# Binder edits against an HPt domain

The target is a histidine-containing phosphotransfer (HPt) domain-containing protein from Bacillota.

Target sequence: MSALLTDLRGRGCDIDSAMTRFLNNEEFYAKLYKKFVADPAFEGLGEALDTQDADLAFRHAHTLKGLTANMGLTPLYDLVVKIVEPLREGNCKPELKKIYDELMEQMKVYRILAARDGE

Starting minibinder sequence: SNKPYLNDEEAGDAIIALFNKVEKKIEKRKFKSTDEIREEIKKFSDKYDLSDQAKKALQEILEMLIRLFNLVQAQ

Structure prediction before any mutation:
Amino acid sequence: MSALLTDLRGRGCDIDSAMTRFLNNEEFYAKLYKKFVADPAFEGLGEALDTQDADLAFRHAHTLKGLTANMGLTPLYDLVVKIVEPLREGNCKPELKKIYDELMEQMKVYRILAARDGE
Amino acid sequence: SNKPYLNDEEAGDAIIALFNKVEKKIEKRKFKSTDEIREEIKKFSDKYDLSDQAKKALQEILEMLIRLFNLVQAQ
Repeated sequence: MSALLTDLRGRGCDIDSAMTRFLNNEEFYAKLYKKFVADPAFEGLGEALDTQDADLAFRHAHTLKGLTANMGLTPLYDLVVKIVEPLREGNCKPELKKIYDELMEQMKVYRILAARDGE
Repeated sequence: SNKPYLNDEEAGDAIIALFNKVEKKIEKRKFKSTDEIREEIKKFSDKYDLSDQAKKALQEILEMLIRLFNLVQAQ
């Protein structure tokens, strides 16, 4: 079991469920993990929230919901859901930016884990 | 039909190889549409006898590759 998967489990991610979707192949998971944490939708959501573009923000947030669910990144998924649901209703309130800032603060750690995998 | 069976480890390795091949083609703009990407996945799925879990993994990577195609095409 790789250090990446151990670290993610320690952060409360549902890695056992995610690994089933990836045929219990750790290299396959790690390959896709690195692409997912670098997905431009993370920054695109922030930009859309800053311009109050609720439709664009919803599209990015919906993408992130799918990505975080697929990878079993439960703490990130829980934050993204809090952003998606108001946007589904067209509600682009300023408090969503606070949740987004927490998301991106946590993303710093997940991106570090991706960069250290394979060292 | 006598399709070779891939166990989960073999299927995982082959799916990673497929992902890398299609990803490279996307980045080089070798595909005209998402239909061509779907055909690559179908060719792989038709070539092997795969578990239901491996077939599901193929569908997951297909969605990821379609997203990559759309991102590259928007540049």

Every structure and outcome here is computed, and none comes from measurement.

1. What does Arg67→Lys, in helix 3 of the starting binder, do? Prediction: Predicted affinity decreases sharply, so the start remains the best design so far. Arg67 forms a salt bridge with target Asp39 and rests against target Thr63, whereas the lysine variant cannot be placed reliably. Lysine keeps the charge, which suggests that arginine's reach or its broad guanidinium group also matters.

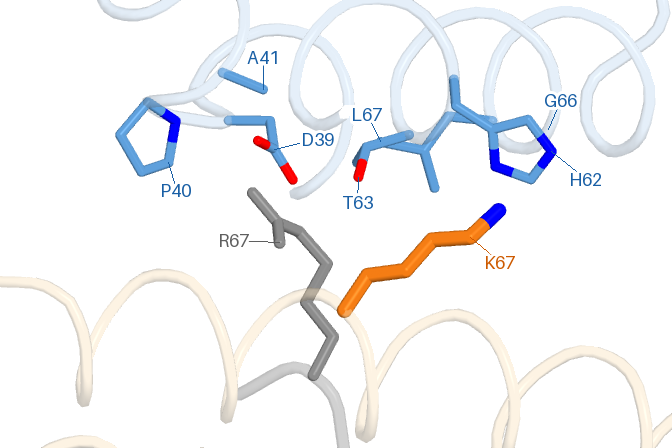
Arg67→Lys is shown with the old side chain in gray, the new one in orange and target residues, including Asp39 and Thr63, in blue. The close-ups each come from a single predicted structure, whose polar contacts are dashed; a bond that most other predictions lack is treated as absent in the text.

2. How does the binder fare with Phe19→Gln in helix 1? Prediction: There is a large decrease in predicted affinity, and the edit is dropped. The phenylalanine ring lies against target Leu32 and Lys35; with glutamine, the binding arrangement is uncertain. A polar amide is probably a poor partner for leucine and the hydrocarbon stem of lysine.

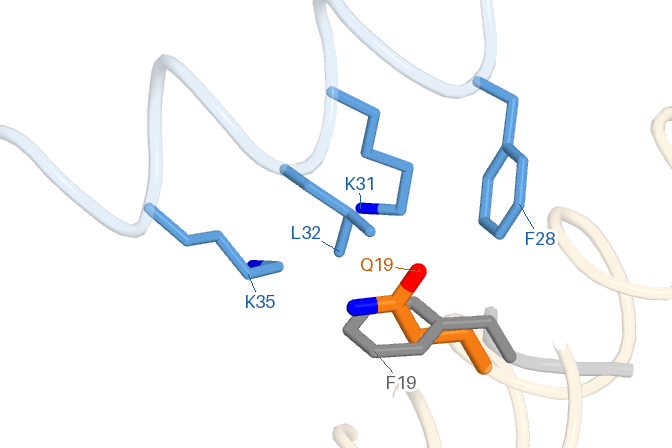
Phe19→Gln is shown with target Phe28, Lys31, Leu32 and Lys35.

3. What follows from Leu71→Ser in helix 3? Prediction: Predicted affinity is about unchanged, and leucine stays. Leu71 touches target Pro40, while serine makes no lasting contact, so this nonpolar contact appears to contribute little.

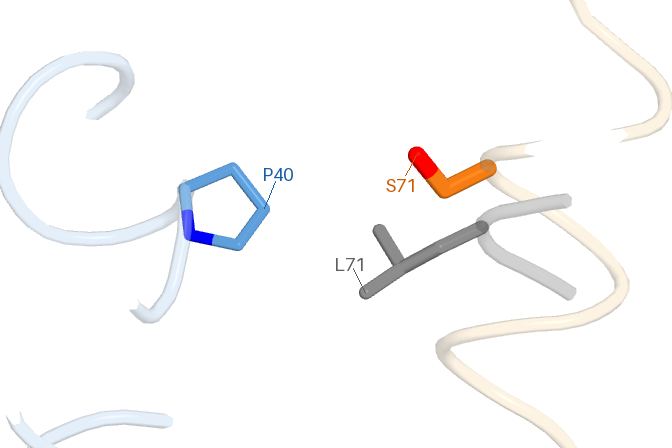
Leu71→Ser is shown beside target Pro40.

4. What is the effect of Arg67→Ser in helix 3? Prediction: Predicted affinity decreases greatly, and arginine is retained. No dependable model of the complex emerges. Short, neutral serine presumably can neither pair with the charge of target Asp39 nor cover target Thr63.

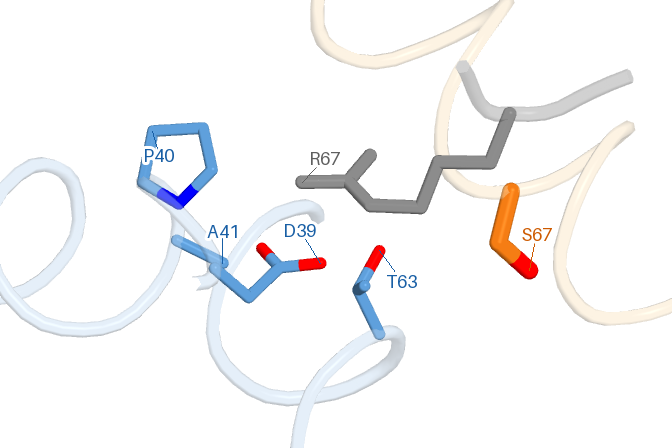
Arg67→Ser appears with target Asp39, Pro40, Ala41 and Thr63.

5. What if Glu9→His in helix 1 accompanies Arg67→Gly in helix 3? Prediction: The pair decreases predicted affinity and is discarded. Glu9 only grazes target Asn25, while His9 makes a backbone hydrogen bond to it. Gly67 gives up the contacts with target Asp39 and Thr63. Steps 1 and 4 make the lost arginine the likelier cause, though this step does not separate the edits.

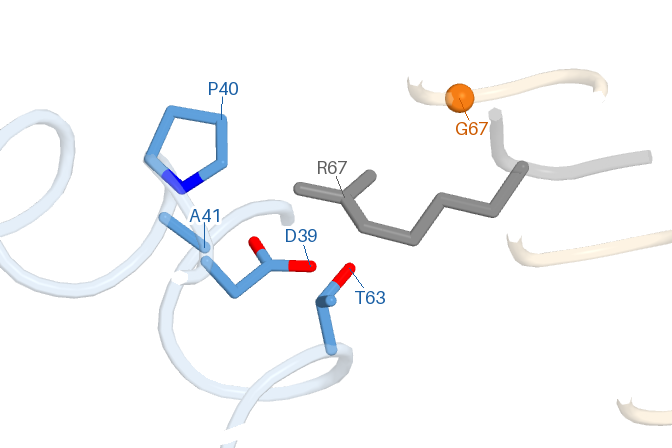
Arg67→Gly is drawn with target Asp39, Pro40, Ala41 and Thr63.

6. How does Phe19→His in helix 1 compare with the best design so far? Prediction: Predicted affinity decreases, so Phe19 stays. The variant has no reliable placement on the target. Histidine keeps an aromatic ring, but a smaller, more polar one that probably suits target Leu32 and the stem of Lys35 less well.

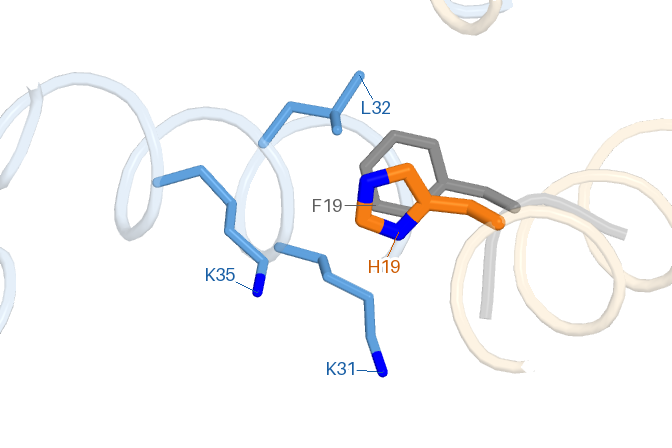
Phe19→His appears with target Lys31, Leu32 and Lys35.

7. What comes of Ile61→Ala in helix 3? Prediction: Predicted affinity increases greatly, making this the best design so far. Both side chains sit against target Phe28, so the contacts alone do not explain the gain. A methyl group may let the helix settle against the ring more comfortably than branched isoleucine does.

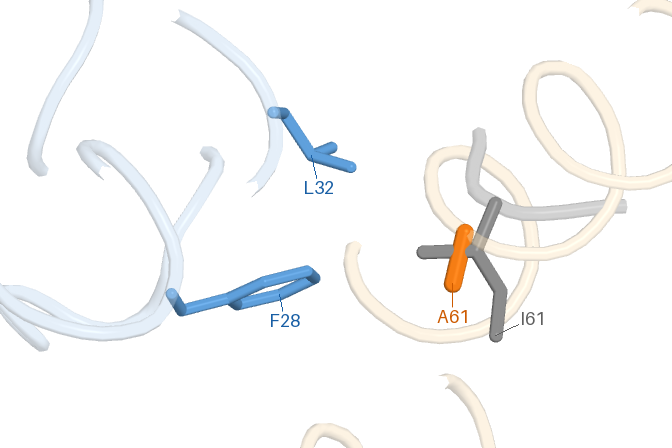
Ile61→Ala is shown with target Phe28 and Leu32.

8. With Ala61 carried forward, what does Glu9→Tyr in helix 1 do? Prediction: Predicted affinity holds roughly steady, and the edit is not kept. Neither residue engages the target consistently, which may be why trading a charge for a ring matters so little.

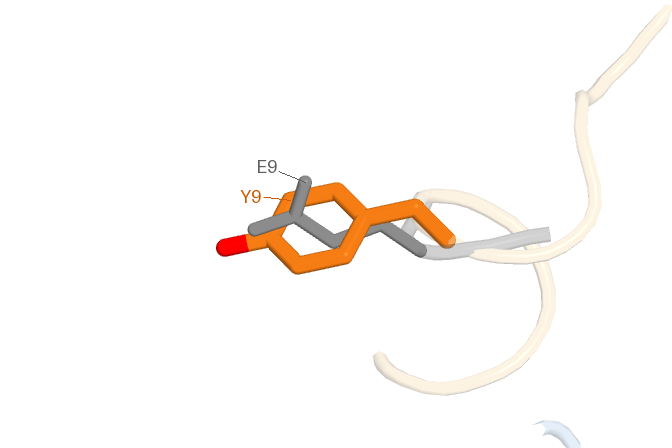
Glu9→Tyr is shown with no target residue near enough to draw.

9. How does Gln53→Asn in helix 3 turn out? Prediction: There is little change in predicted affinity, and Gln53 remains. Glutamine hydrogen-bonds to the backbone of target Thr20 and leans on target Leu23; the shorter asparagine merely brushes Leu23. The hydrogen bond from binder Asp13 to target Asn25 also disappears. These bonds seem dispensable, perhaps because water can replace them.

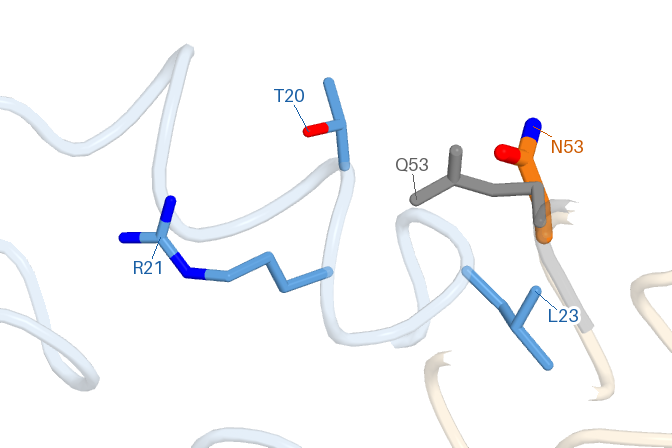
Gln53→Asn is drawn with target Thr20, Arg21 and Leu23.

10. What happens with Ala61→Trp in helix 3? Prediction: Predicted affinity decreases steeply, so alanine stays. Tryptophan keeps the contact with target Phe28 and adds Leu32, but binder Asp8, Asp13 and Ile15 lose touch with target Leu23, Asn25 and Phe28, respectively. The bulky ring probably props helix 1 away from the target.

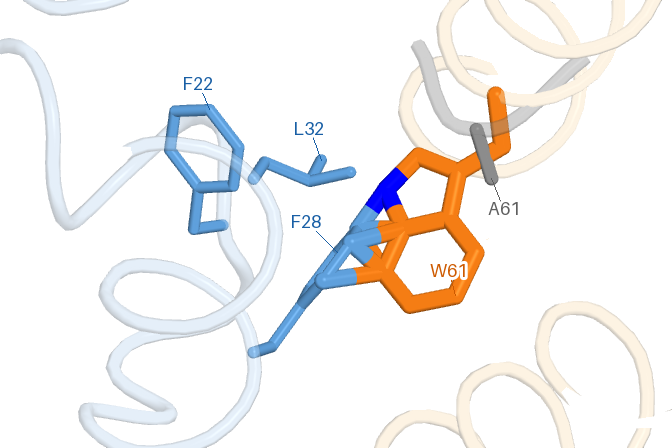
Ala61→Trp appears with target Phe22, Phe28 and Leu32.

11. What do Gly12→Asn in helix 1 and Ala54→Gly in helix 3 do together? Prediction: They bring a large decrease in predicted affinity, and neither is kept. Gly12 skims target Leu23 and Asn25, whereas Asn12 presses on Leu23 and hydrogen-bonds to its backbone. Gly54 loses alanine's contact with that leucine. Binder Phe19 and Met64 gain contacts with target Phe28 and Phe22, respectively, but the helix 1 contacts lost in step 10 vanish again. Crowding at position 12, lost packing at 54, or both could be responsible.

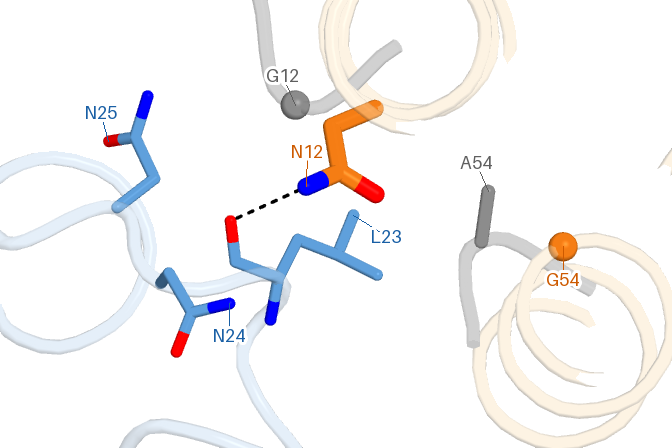
Gly12→Asn and Ala54→Gly are shown with target Leu23, Asn24 and Asn25.

12. What results from Glu27→Trp in helix 1 plus Ala61→His in helix 3? Prediction: Predicted affinity decreases sharply, and both edits are dropped. Beforehand, binder Glu27 just reaches target Lys35 and Ala61 meets target Phe28; afterwards, the complex is too uncertain to assign contacts. Crowding at position 61 would fit steps 7 and 10, but the tryptophan may also contribute.

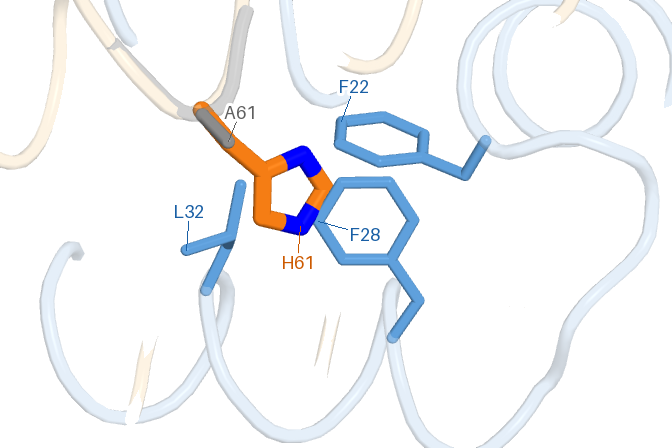
Ala61→His is shown with target Phe22, Phe28 and Leu32, with the variant laid onto the earlier design's pose.

13. What does Asn20→Gln in helix 1 change? Prediction: It decreases predicted affinity, so Asn20 is retained. Asparagine hydrogen-bonds to target Lys31, which glutamine hardly contacts, although binder Glu23 gains packing against target Lys35. The extra methylene likely carries the amide out of bonding position.

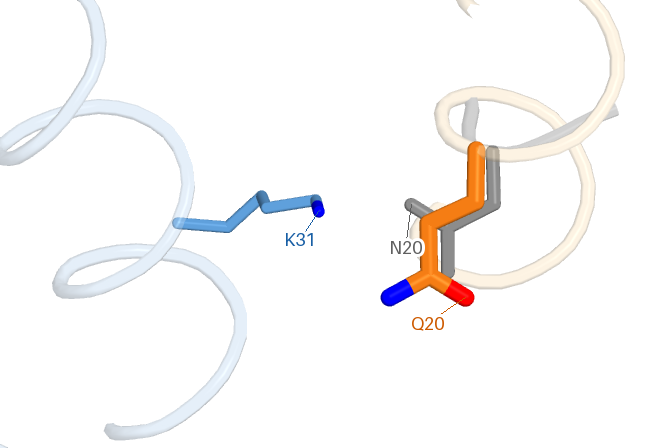
Asn20→Gln is drawn beside target Lys31.

14. How does the binder respond to Glu60→Ile in helix 3? Prediction: A large increase in predicted affinity makes this the best design so far. Glutamate's hydrogen bond to target Asn70 gives way to isoleucine packing against target Arg21 and Phe22, while binder Glu63 takes up a hydrogen bond to Asn70. The design seems to gain nonpolar burial while still satisfying that polar partner.

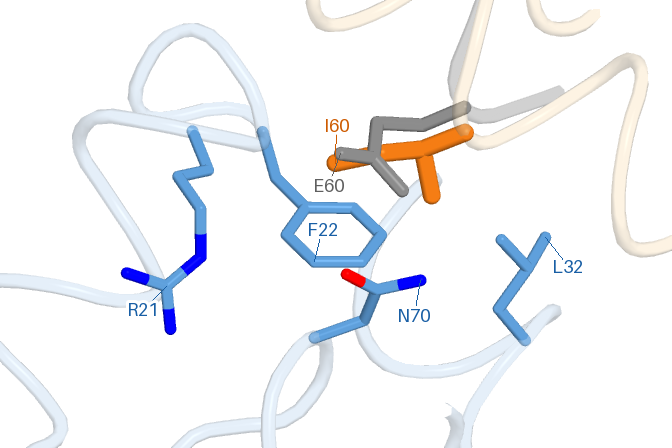
Glu60→Ile appears with target Arg21, Phe22, Leu32 and Asn70.

15. With Ile60 and Ala61 in place, what does Asp13→Lys in helix 1 do? Prediction: Predicted affinity stays much the same, and Asp13 remains. Its hydrogen bond to target Asn25 becomes a glancing contact with lysine. As in step 9, that bond appears to be worth little.

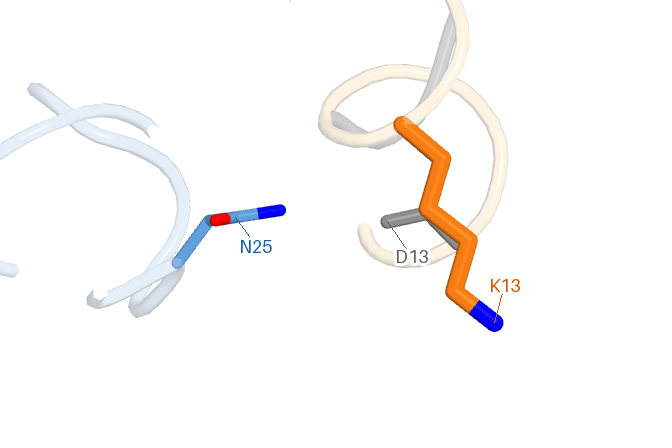
Asp13→Lys is shown beside target Asn25.

16. What is the outcome of Gly12→Gln in helix 1? Prediction: Predicted affinity decreases greatly, so glycine stays. Where glycine only skirts target Leu23, glutamine lies against it and hydrogen-bonds to its backbone, and binder Met64 gains contacts with target Phe22 and Phe36. However, binder Asp13, Ile15 and Ile16 lose contacts with target Asn25, Phe28 and Glu27, respectively. Taken with step 11, this suggests that a larger residue here displaces helix 1.

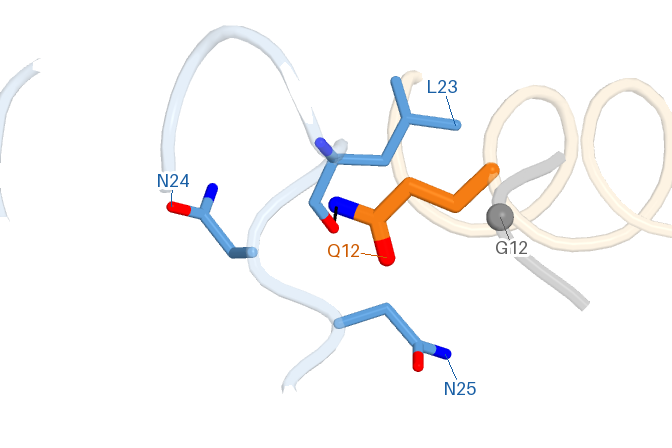
Gly12→Gln is drawn with target Leu23, Asn24 and Asn25.

17. What happens when Ile16→Leu in helix 1 joins Leu71→Ala in helix 3? Prediction: Predicted affinity increases, and both edits are kept. Leu16 retains isoleucine's contacts with target Glu27 and Phe28 and adds Lys31, while Ala71 scarcely reaches target Pro40. Binder Phe19, Met64 and Arg67 gain packing against target Lys35, Phe36 and Asp39, respectively, though binder Glu63 loses its bond to target Asn70. Leucine's different branching may improve the fit, but neither edit is tested alone.

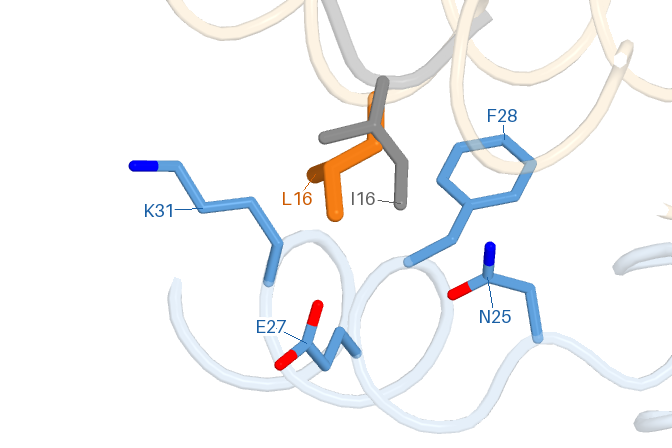
Ile16→Leu appears with target Asn25, Glu27, Phe28 and Lys31.

The best design overall carries Ile16→Leu, Glu60→Ile, Ile61→Ala and Leu71→Ala. Its predicted affinity is far above that of the start, and its interface is modelled with confidence.

Final sequence: SNKPYLNDEEAGDAILALFNKVEKKIEKRKFKSTDEIREEIKKFSDKYDLSDQAKKALQIALEMLIRLFNAVQAQ

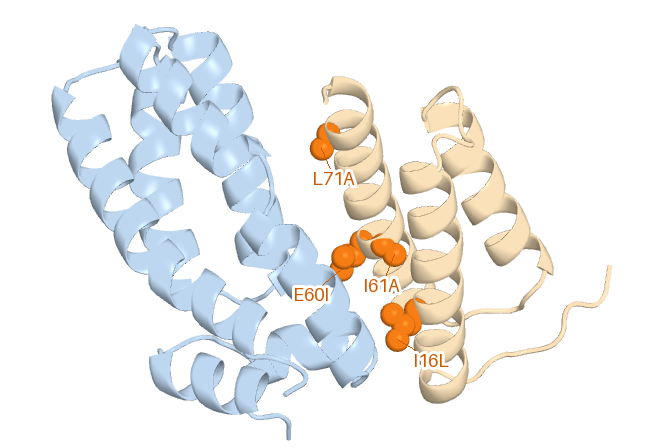
The final complex is shown with the target in pale blue, the binder in pale orange and the side chains that differ from the start as orange spheres.

Against this target, the predictions favor a close nonpolar fit from binder helices 1 and 3. Phe19 supplies a hydrophobic ring for target Leu32 and Lys35, Ile60 covers target Arg21 and Phe22, and small Ala61 accommodates target Phe28. Leu16, favored together with Ala71, also meets that ring. Binder Ile15, Ala54, Ala57 and Met64 extend the nonpolar surface, though none is edited alone.

Among polar positions, the predictions favor binder Arg67 opposite target Asp39 and binder Asn20 opposite target Lys31. Binder Glu23 forms modelled salt bridges with target Lys31 and Lys35, but its contribution is untested. Binder positions 9, 13, 53 and 71 tolerate the single edits tried. The predictions argue against replacing Arg67, even with lysine, making position 19 polar, lengthening Asn20, or putting bulk at Gly12 or Ala61, where a new local contact can come at the expense of the wider fit.